Target, the toxin RelE from Leptospira: MKRIFIHLSDFDLFWKKAGLEDEELKKLQEFLLENPKYGPVIKGSNGIRKIRWKKKGIGKSGGVRVFYLDIEEFSVLFLITLLEKNDKENLSKKELVVLAELVTSLKELIQSKRVQHEKRK

Starting binder, a nanobody: EVQLVESGGGVVQPGGSLRLSCAASGSVDDIVLPAWYRQAPGKQRELVALIGYKGRTKSADSVKGRFTISRVNAKDTVYLQMNSLRPEDTALYYCYMHILSGTTFGDYWGQGTLVTVSS

Structure prediction before any mutation:
């Protein structure tokens, strides 16, 4: 399975702040490439999935919760954000409203480009 | 490199109106989700309004009926019409957009434009 990974800016910032390095990011990307639908869909998010990823560091154990969106039709996977163990338990209702509209708008953009491409033929 | 430039802030009396604009420049193919946020001194940044790809809008409860977000895709510009302004609307207002630019999909913040509501 092939995917293009797109990172929203908060994901990269929070990944580094969680003490995770580029090698661990490659492992996450490889896992999601082979298992894009592993994480359960968050209710009300229009398709955002959540997985727990083990945080590695000196003398530490625990995880981050990674939030991602897989758009299989366009072979694109968005790494949206993450929460550490000591952060809030879940994304807030206000955050989910914004993300749900982002997902809806991304799907509408994708559909618009499909229709536009077909008409040119 | 996409840049967002806000304008339209200023000083206005309670009950007055302002119109903020935010223009995206650079290589902009599609603006997916423009939004306005605001941050009052000492407070967390909060969503004011957003407008989806097909024009669906959502607004914070504190501004419903007073603020209207709109977009003009031909100009790569989003607007916030602010009516019946109150002192508690005083804040730095930020434009935020998810934009497709060539092969890059990203999220971008403007520099902010100050709105001051005082007599």
């Amino acid at each position: 399975m092939k995917r293009i990974f797109i990172h929203l800016s908060d994901f990269d910032l929070f990944w580094k702040k969680a003490g995770l390095e580029d090698e661990e990011l490659k492992k996450l990307q490889e896992f999601l490439l082979e298992n894009p639908k592993y994480g359960p869909v968050i209710k009300g998010s229009n398709g955002i999935r959540k997985i727990r990823w083990k945080k590695k560091g000196i003398g530490k154990s625990g995880g981050v919760r990674v939030f991602y969106l897989d758009i299989e039709e366009f072979s694109v996977l968005f790494l949206i954000t993450l929460l550490e163990k000591n952060d809030k338990e879940n994304l807030s209702k206000k955050e989910l409203v914004v993300l749900a509209e982002l997902v809806t708008s991304l799907k509408e953009l994708i559909q618009s480009k499909r229709v536009q491409h077909e008409k040119r033929k | 490199e996409v840049q967002l430039v806000e304008s339209g802030g200023g000083v206005v009396q309670p009950g007055g109106s302002l119109r903020l604009s935010c223009a995206a420049s650079g290589s902009v193919d599609d603006i997916v989700l423009p939004a306005w946020y605001r941050q009052a001194p000492g407070k967390q940044r909060e969503l004011v309004a957003l407008i989806g790809y097909k024009g669906r809008t959502k607004s914070a409860d504190s501004v419903k009926g007073r603020f209207t977000i709109s977009r003009v895709n031909a100009k790569d510009t989003v607007y916030l019409q602010m009516n019946s302004l109150r002192p508690e609307d005083t804040a730095l207002y930020y434009c935020y957009m998810h934009i497709l630019s060539g092969t890059t999909f990203g999220d971008y913040w403007g520099q902010g434009t100050l709105v001051t509501v005082s007599s």

The nanobody sits against a helix of the target running through V97 to K113, where hydrophobic V98, L102, L106 and L109 lie among charged residues such as E101 and E108. CDR1 and CDR2 cover this helix, while CDR3 also reaches the target's I6, L8, S9 and F78. All structures and outcomes here come from computation, and none has been measured.

Residues are numbered sequentially along each chain, with no antibody numbering scheme. Replacements are always in the binder, and the residues they contact are the target's. Each variant is compared with the parent sequence, the best design so far.

## Variant 1

In CDR1, D30 forms a salt bridge with K113 and L33 rests on E101 and L102. In CDR2, Y53 lies along S105, E108 and L109. If D30P, L33W and Y53H were the only differences, would binding stay the same?

Prediction: No, it would fall sharply.

The model cannot place this variant confidently. Losing the salt bridge, stiffening the loop with proline or crowding the helix with tryptophan could each contribute.

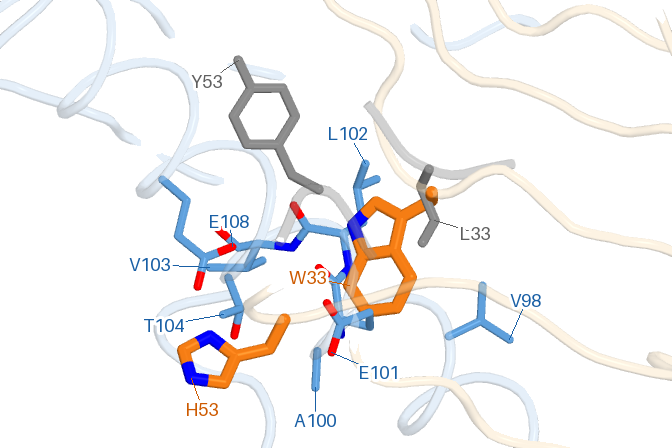
Y53H and L33W overlaid on the parent's pose near E101, L102 and E108, with old side chains gray, new ones orange and target residues blue. Throughout, dashed lines are the polar contacts of just the one model drawn; the text follows the consensus of the predictions, so the two can differ.

## Variant 2

L50 contacts V98 and E101, Y53 lies on the helix, K54 touches E108, and CDR3's L100 only grazes L109 and K113. Are L50Y, Y53F, K54R and L100F together a help, a hindrance or neither?

Prediction: Neither, really.

The CDR2 residues keep their partners, suggesting that Y53's hydroxyl is dispensable. F100 reaches I6, F78, L106 and L109, but the extra packing brings no net gain.

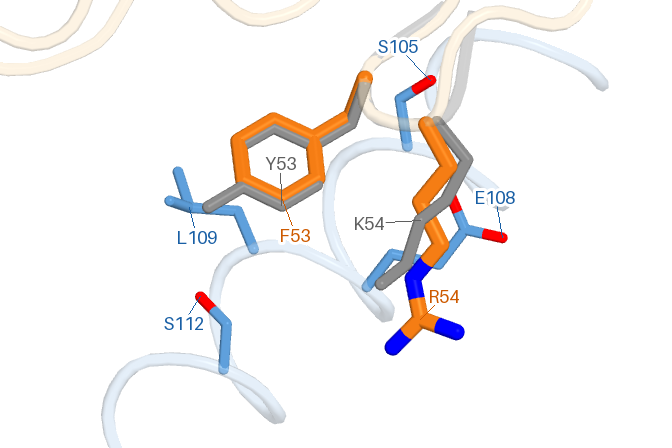
Y53F and K54R beside S105, E108, L109 and S112.

## Variant 3

G52 skims E101 and S105, next to Y53, while R56 forms salt bridges with E101 and E108. Could G52R, Y53F and R56K tighten the hold?

Prediction: No, the hold stays similar.

K56 has no lasting contact, but R52 takes over the salt bridges, and F53 stays on the helix. One arginine appears to stand in for the other.

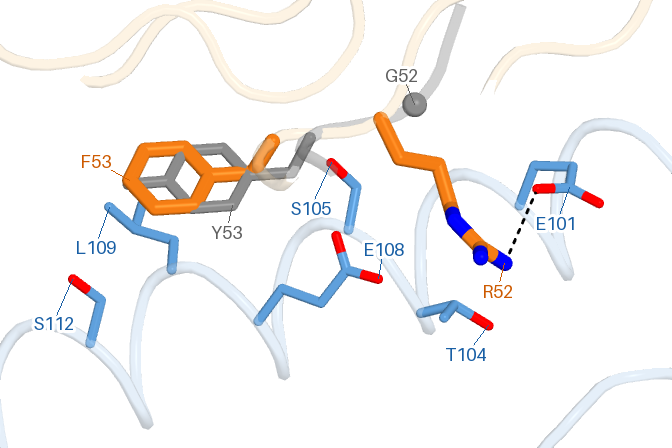
Y53F and G52R near E101, S105, E108 and L109.

## Variant 4

D30 pairs with K113, Y53 covers L109, and CDR3's H98 leans on L102. Is the D30Y, Y53N, H98D variant affinity-enhancing, affinity-reducing or neutral?

Prediction: Strongly affinity-reducing.

No reliable pose emerges. Plausibly, asparagine covers the helix poorly and aspartate is costly to bury against a leucine.

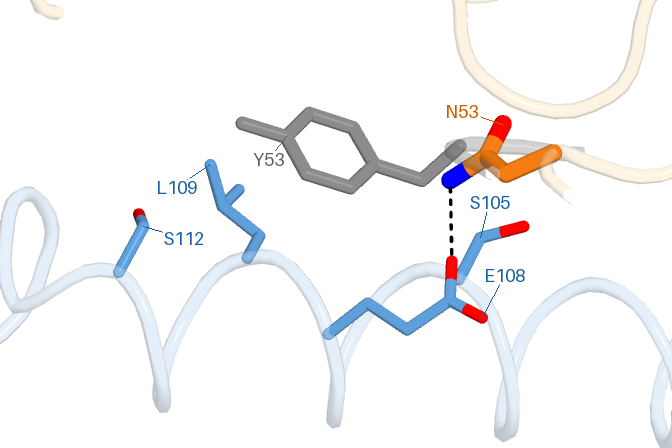
Y53N with S105, E108, L109 and S112.

## Variant 5

L33 rests on E101 and L102, R56 pairs with E101 and E108, and CDR3's D107 hydrogen-bonds to S9. Would binding be unchanged by L33N, R56Y and D107I?

Prediction: No, it would drop a long way.

N33 hydrogen-bonds to S105, and I107 touches D10 and bonds to S9 through its backbone. Y56 loses steady contact, and this time no arginine replaces it. That loss and the polar residue beside L102 are likely costs.

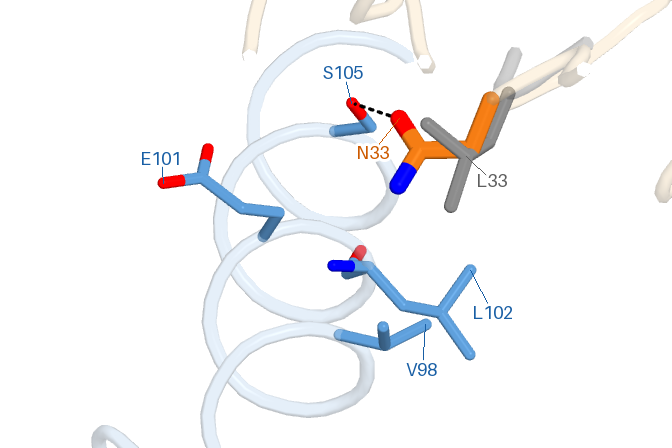
L33N among V98, E101, L102 and S105.

## Variant 6

L50, Y53 and R56 line the helix, and CDR3's F105 nestles among I6, L8, F78 and L106. What is the verdict on L50K, Y53F, R56S and F105Q?

Prediction: A major hindrance.

The binder's placement becomes uncertain. Y53F has appeared in neutral variants, so suspicion falls on the others, which remove salt bridges and put polar groups against hydrophobic surface.

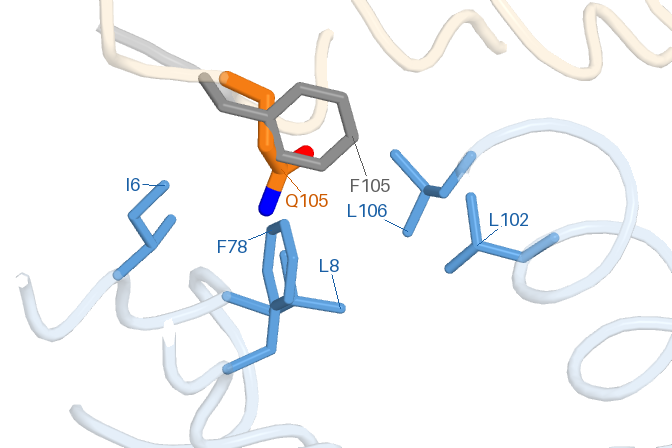
F105Q overlaid on the parent's pose near I6, L8, F78 and L106.

## Variant 7

CDR2's K58 touches V97, L100 grazes L109 and K113, and D107 bonds to S9. Could K58T, L100Y and D107Y strengthen the grip?

Prediction: No, it stays about the same.

T58 nearly loses V97, Y100 settles on L109, and Y107 trades the S9 bonds for contact with L8 and a hydrogen bond to D10. These positions may be forgiving, or gains and losses may cancel.

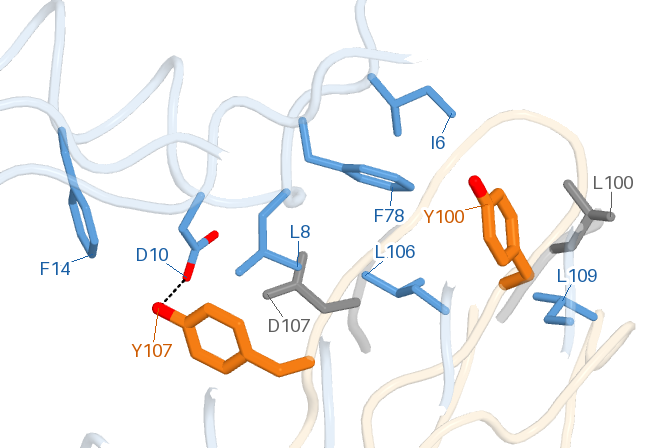
D107Y and L100Y near L8, D10 and L109.

## Variant 8

L33, L50 and, faintly, G52 all meet the helix around E101. How should L33F, L50M and G52N be classified for affinity?

Prediction: Strongly affinity-reducing.

F33 adds contact with V98, but M50 comes away from it and N52 only brushes the helix. A side chain at position 52 may shift the fit, though arginine was accommodated there. The contacts do not explain so large a drop.

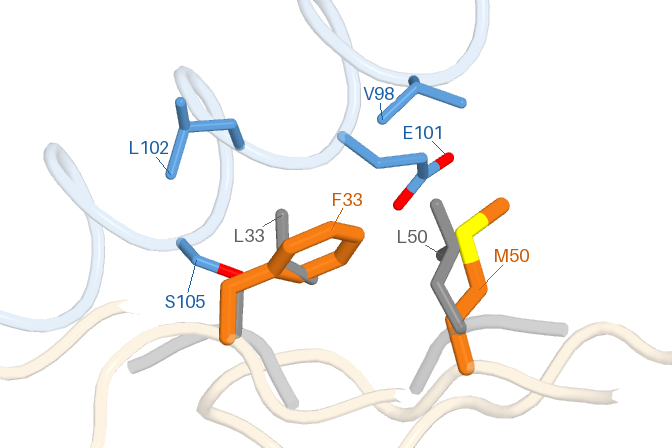
L33F and L50M beside V98, E101 and L102.

## Variant 9

D30 pairs with K113, Y53 lies on the helix, F105 sits in its hydrophobic patch and D107 bonds to S9. Would binding hold steady with D30Y, Y53L, F105V and D107F?

Prediction: No, it would decrease.

L53 keeps the old contacts, F107 touches D10, and CDR3 gains backbone hydrogen bonds with H7 and S9. But Y30 cannot form the salt bridge, and V105 gives up I6, F78 and L106, losses that probably outweigh the new bonds.

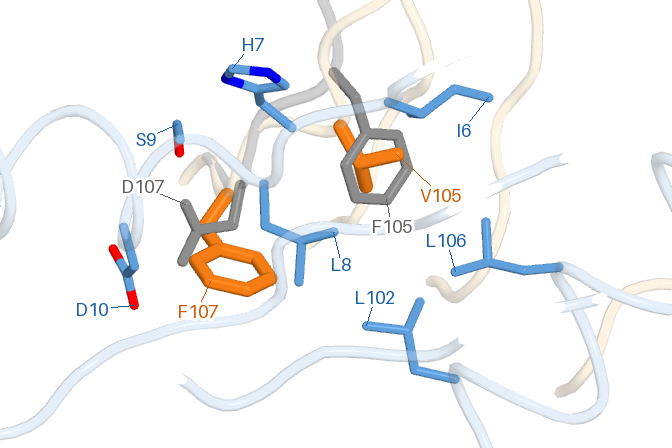
F105V and D107F near H7, L8, S9 and D10, with the parent overlaid on the new pose.

## Variant 10

D30 and L100 lie by L109 and K113, while F105 and D107 work around L8 and S9. Do D30N, L100F, F105Y and D107L help, hinder or do neither?

Prediction: Neither.

N30 retains K113 through a hydrogen bond, and L107 rests on L8 and D10. Y105 keeps L8 and L106 while F100 takes over I6 and F78, so the patch stays under aromatic cover, which may explain the even result.

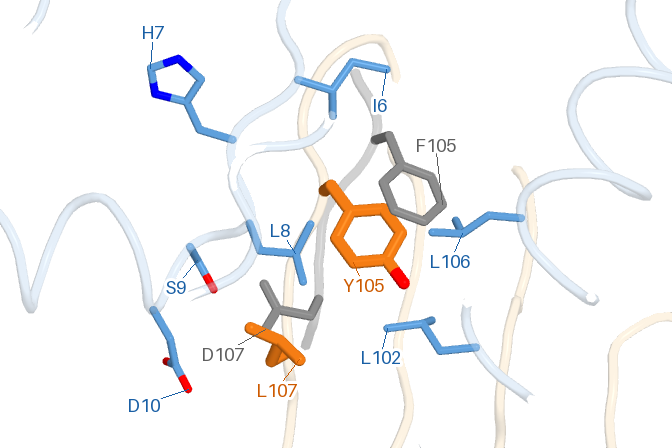
F105Y and D107L near L8, S9, D10 and L106.

## Variant 11

L50 contacts V98 and E101, while G52 and L100 hardly reach the target. Could L50N, G52Q and L100Q give a tighter hold?

Prediction: No, a much looser one.

The model finds no convincing arrangement. Swapping leucines for polar amides may cost hydrophobic contact, particularly at V98.

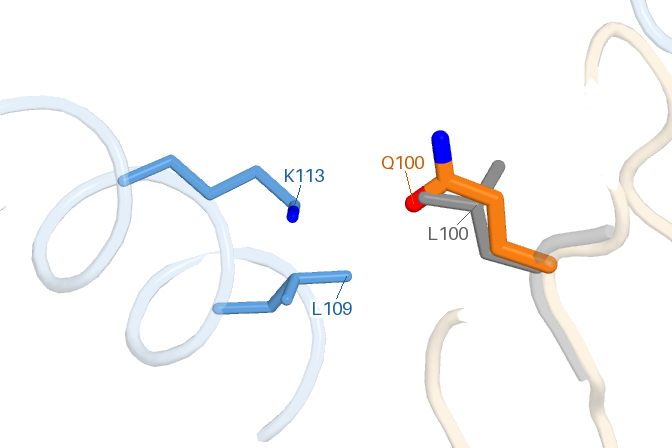
L100Q overlaid on the parent's pose beside L109 and K113.

## Variant 12

L33 rests on E101 and L102, L50 on V98 and E101, and D107 bonds to S9. Is the L33I, L50M, D107N variant affinity-enhancing, affinity-reducing or neutral?

Prediction: Affinity-enhancing.

I33 keeps L102, M50 extends to V97, and N107 hydrogen-bonds to both S9 and D10. The binder's V32, H98 and L100 also gain hydrophobic contacts. Methionine's reach and a neutral amide beside acidic D10 may both help, but their effects cannot be separated. This variant becomes the parent sequence.

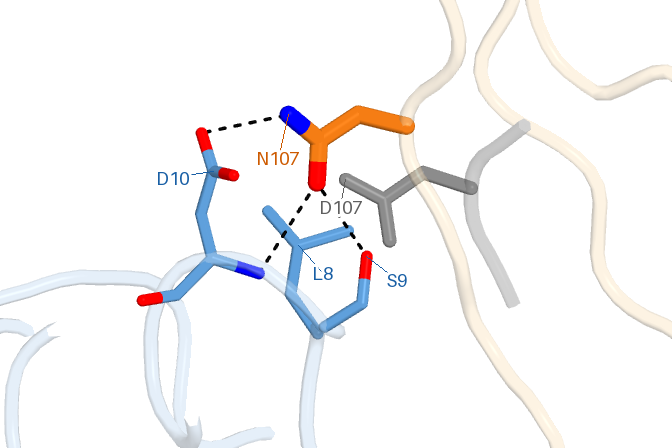
D107N with L8, S9 and D10.

## Variant 13

CDR1's V32 touches L102, S105 and L106, and I33 touches L102. H98 meets L8 and L102, and N107 bonds to S9 and D10. Would binding remain the same after V32I, I33F, H98F and N107D?

Prediction: No, it would increase.

I32 reaches L109, F33 spans V98, E101 and L102, and F98 adds F78 and L106. The restored D107 bonds to S9, and the framework joins in, with L47 on V98 and W109 bonding to S9. Fuller hydrophobic packing is the likely gain, although L100 loses contacts.

F33 and M50 also appeared in variant 8, which points to G52N or the different surroundings as the trouble there. All four replacements carry into the parent sequence.

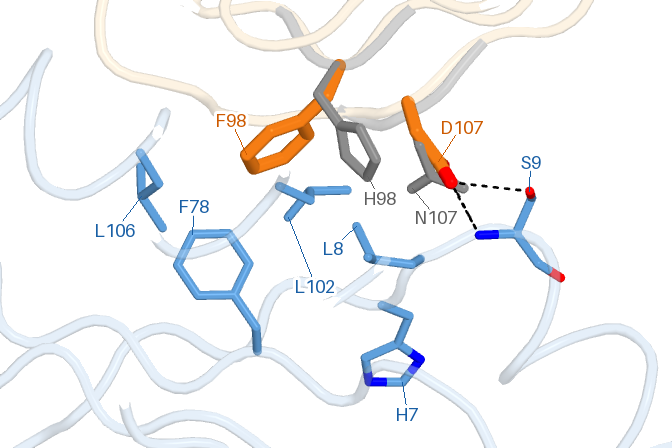
N107D and H98F near L8, S9, F78 and L102, with the previous parent overlaid on the new pose.

## Variant 14

I32 sits on S105, L106 and L109, K54 on E108, and D107 on L8 and S9. F105 now lies against F74, F78, L106 and L109. What is the verdict on I32W, K54R, F105W and D107E?

Prediction: A serious hindrance.

There is no dependable pose. Every side chain grows, and the tryptophans may overfill an already snug interface.

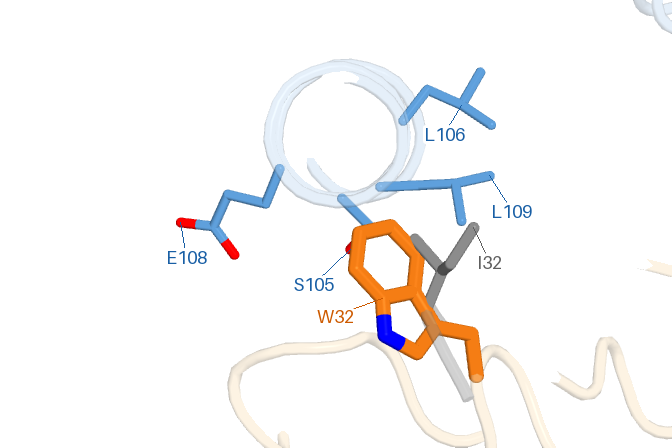
I32W beside S105, L106, E108 and L109.

## Variant 15

I32 and F33 cover the helix from V98 to L109, neighboring P34 makes no lasting contact, and K54 touches E108. Could I32V, F33L, P34A and K54G tighten the hold?

Prediction: No, the hold loosens.

V32 loses L109, L33 loses V98, and the binder's W109 no longer bonds to S9. G54 bonds to E108 through its backbone. Thinner packing is a likely cause, though A34, still out of contact, could also alter the loop.

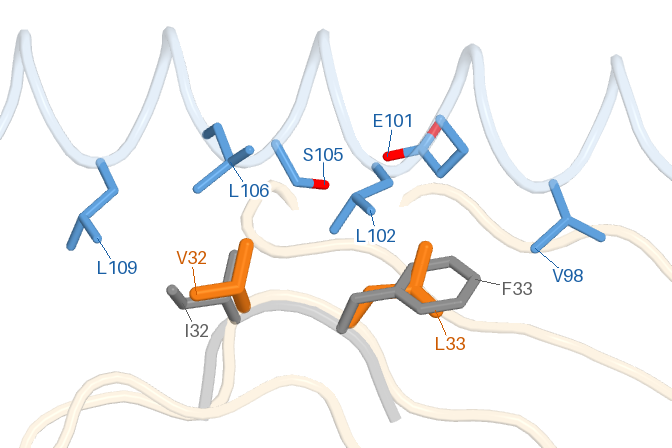
I32V and F33L along V98, L102, L106 and L109.

## Variant 16

I32 and Y53 share S105 and L109, and F98 sits among L8, F78, L102 and L106. How should I32F, Y53E and F98P be classified for affinity?

Prediction: Strongly affinity-reducing.

The model cannot settle on a pose. E53 may repel E108, proline removes an aromatic ring from the interface, and F32 may be too bulky.

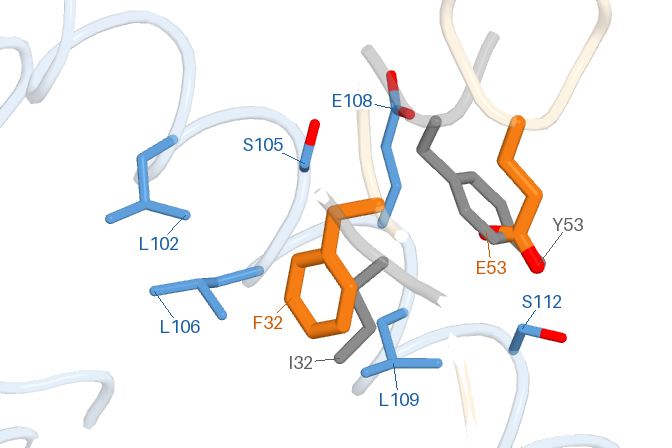
Y53E and I32F near S105, L106, E108 and L109.

## What the target wants

The best design is variant 13, predicted to bind far better than the start, with a confidently modelled interface. Its net replacements are V32I, L33F, L50M and H98F.

Final sequence: EVQLVESGGGVVQPGGSLRLSCAASGSVDDIIFPAWYRQAPGKQRELVAMIGYKGRTKSADSVKGRFTISRVNAKDTVYLQMNSLRPEDTALYYCYMFILSGTTFGDYWGQGTLVTVSS

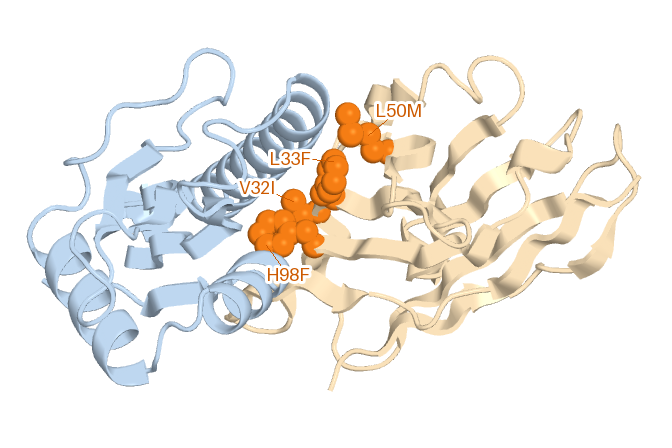
The final complex, with the target pale blue, the binder pale orange and side chains that differ from the start as orange spheres.

The predictions favor well-fitted hydrophobic cover for the target's V98, L102, L106, L109 and F78. On the binder, that means isoleucine at 32, phenylalanine at 33, 98 and 105, methionine at 50, and tyrosine or phenylalanine at 53.

Around this core, they favor an arginine facing the target's E101 and E108, from binder position 56 or possibly 52, and aspartate or asparagine at 30 facing K113. Position 107 accepts varied side chains, though both improved designs use aspartate or asparagine to bond with the target's S9.

Replacements always came in groups, so the warnings are inferences. The predictions argue against small polar or charged side chains at binder positions 33, 50, 53, 98 and 105, against aromatic rings at 32, and against removing R56 without a substitute. Extra contacts alone do not ensure better predicted binding.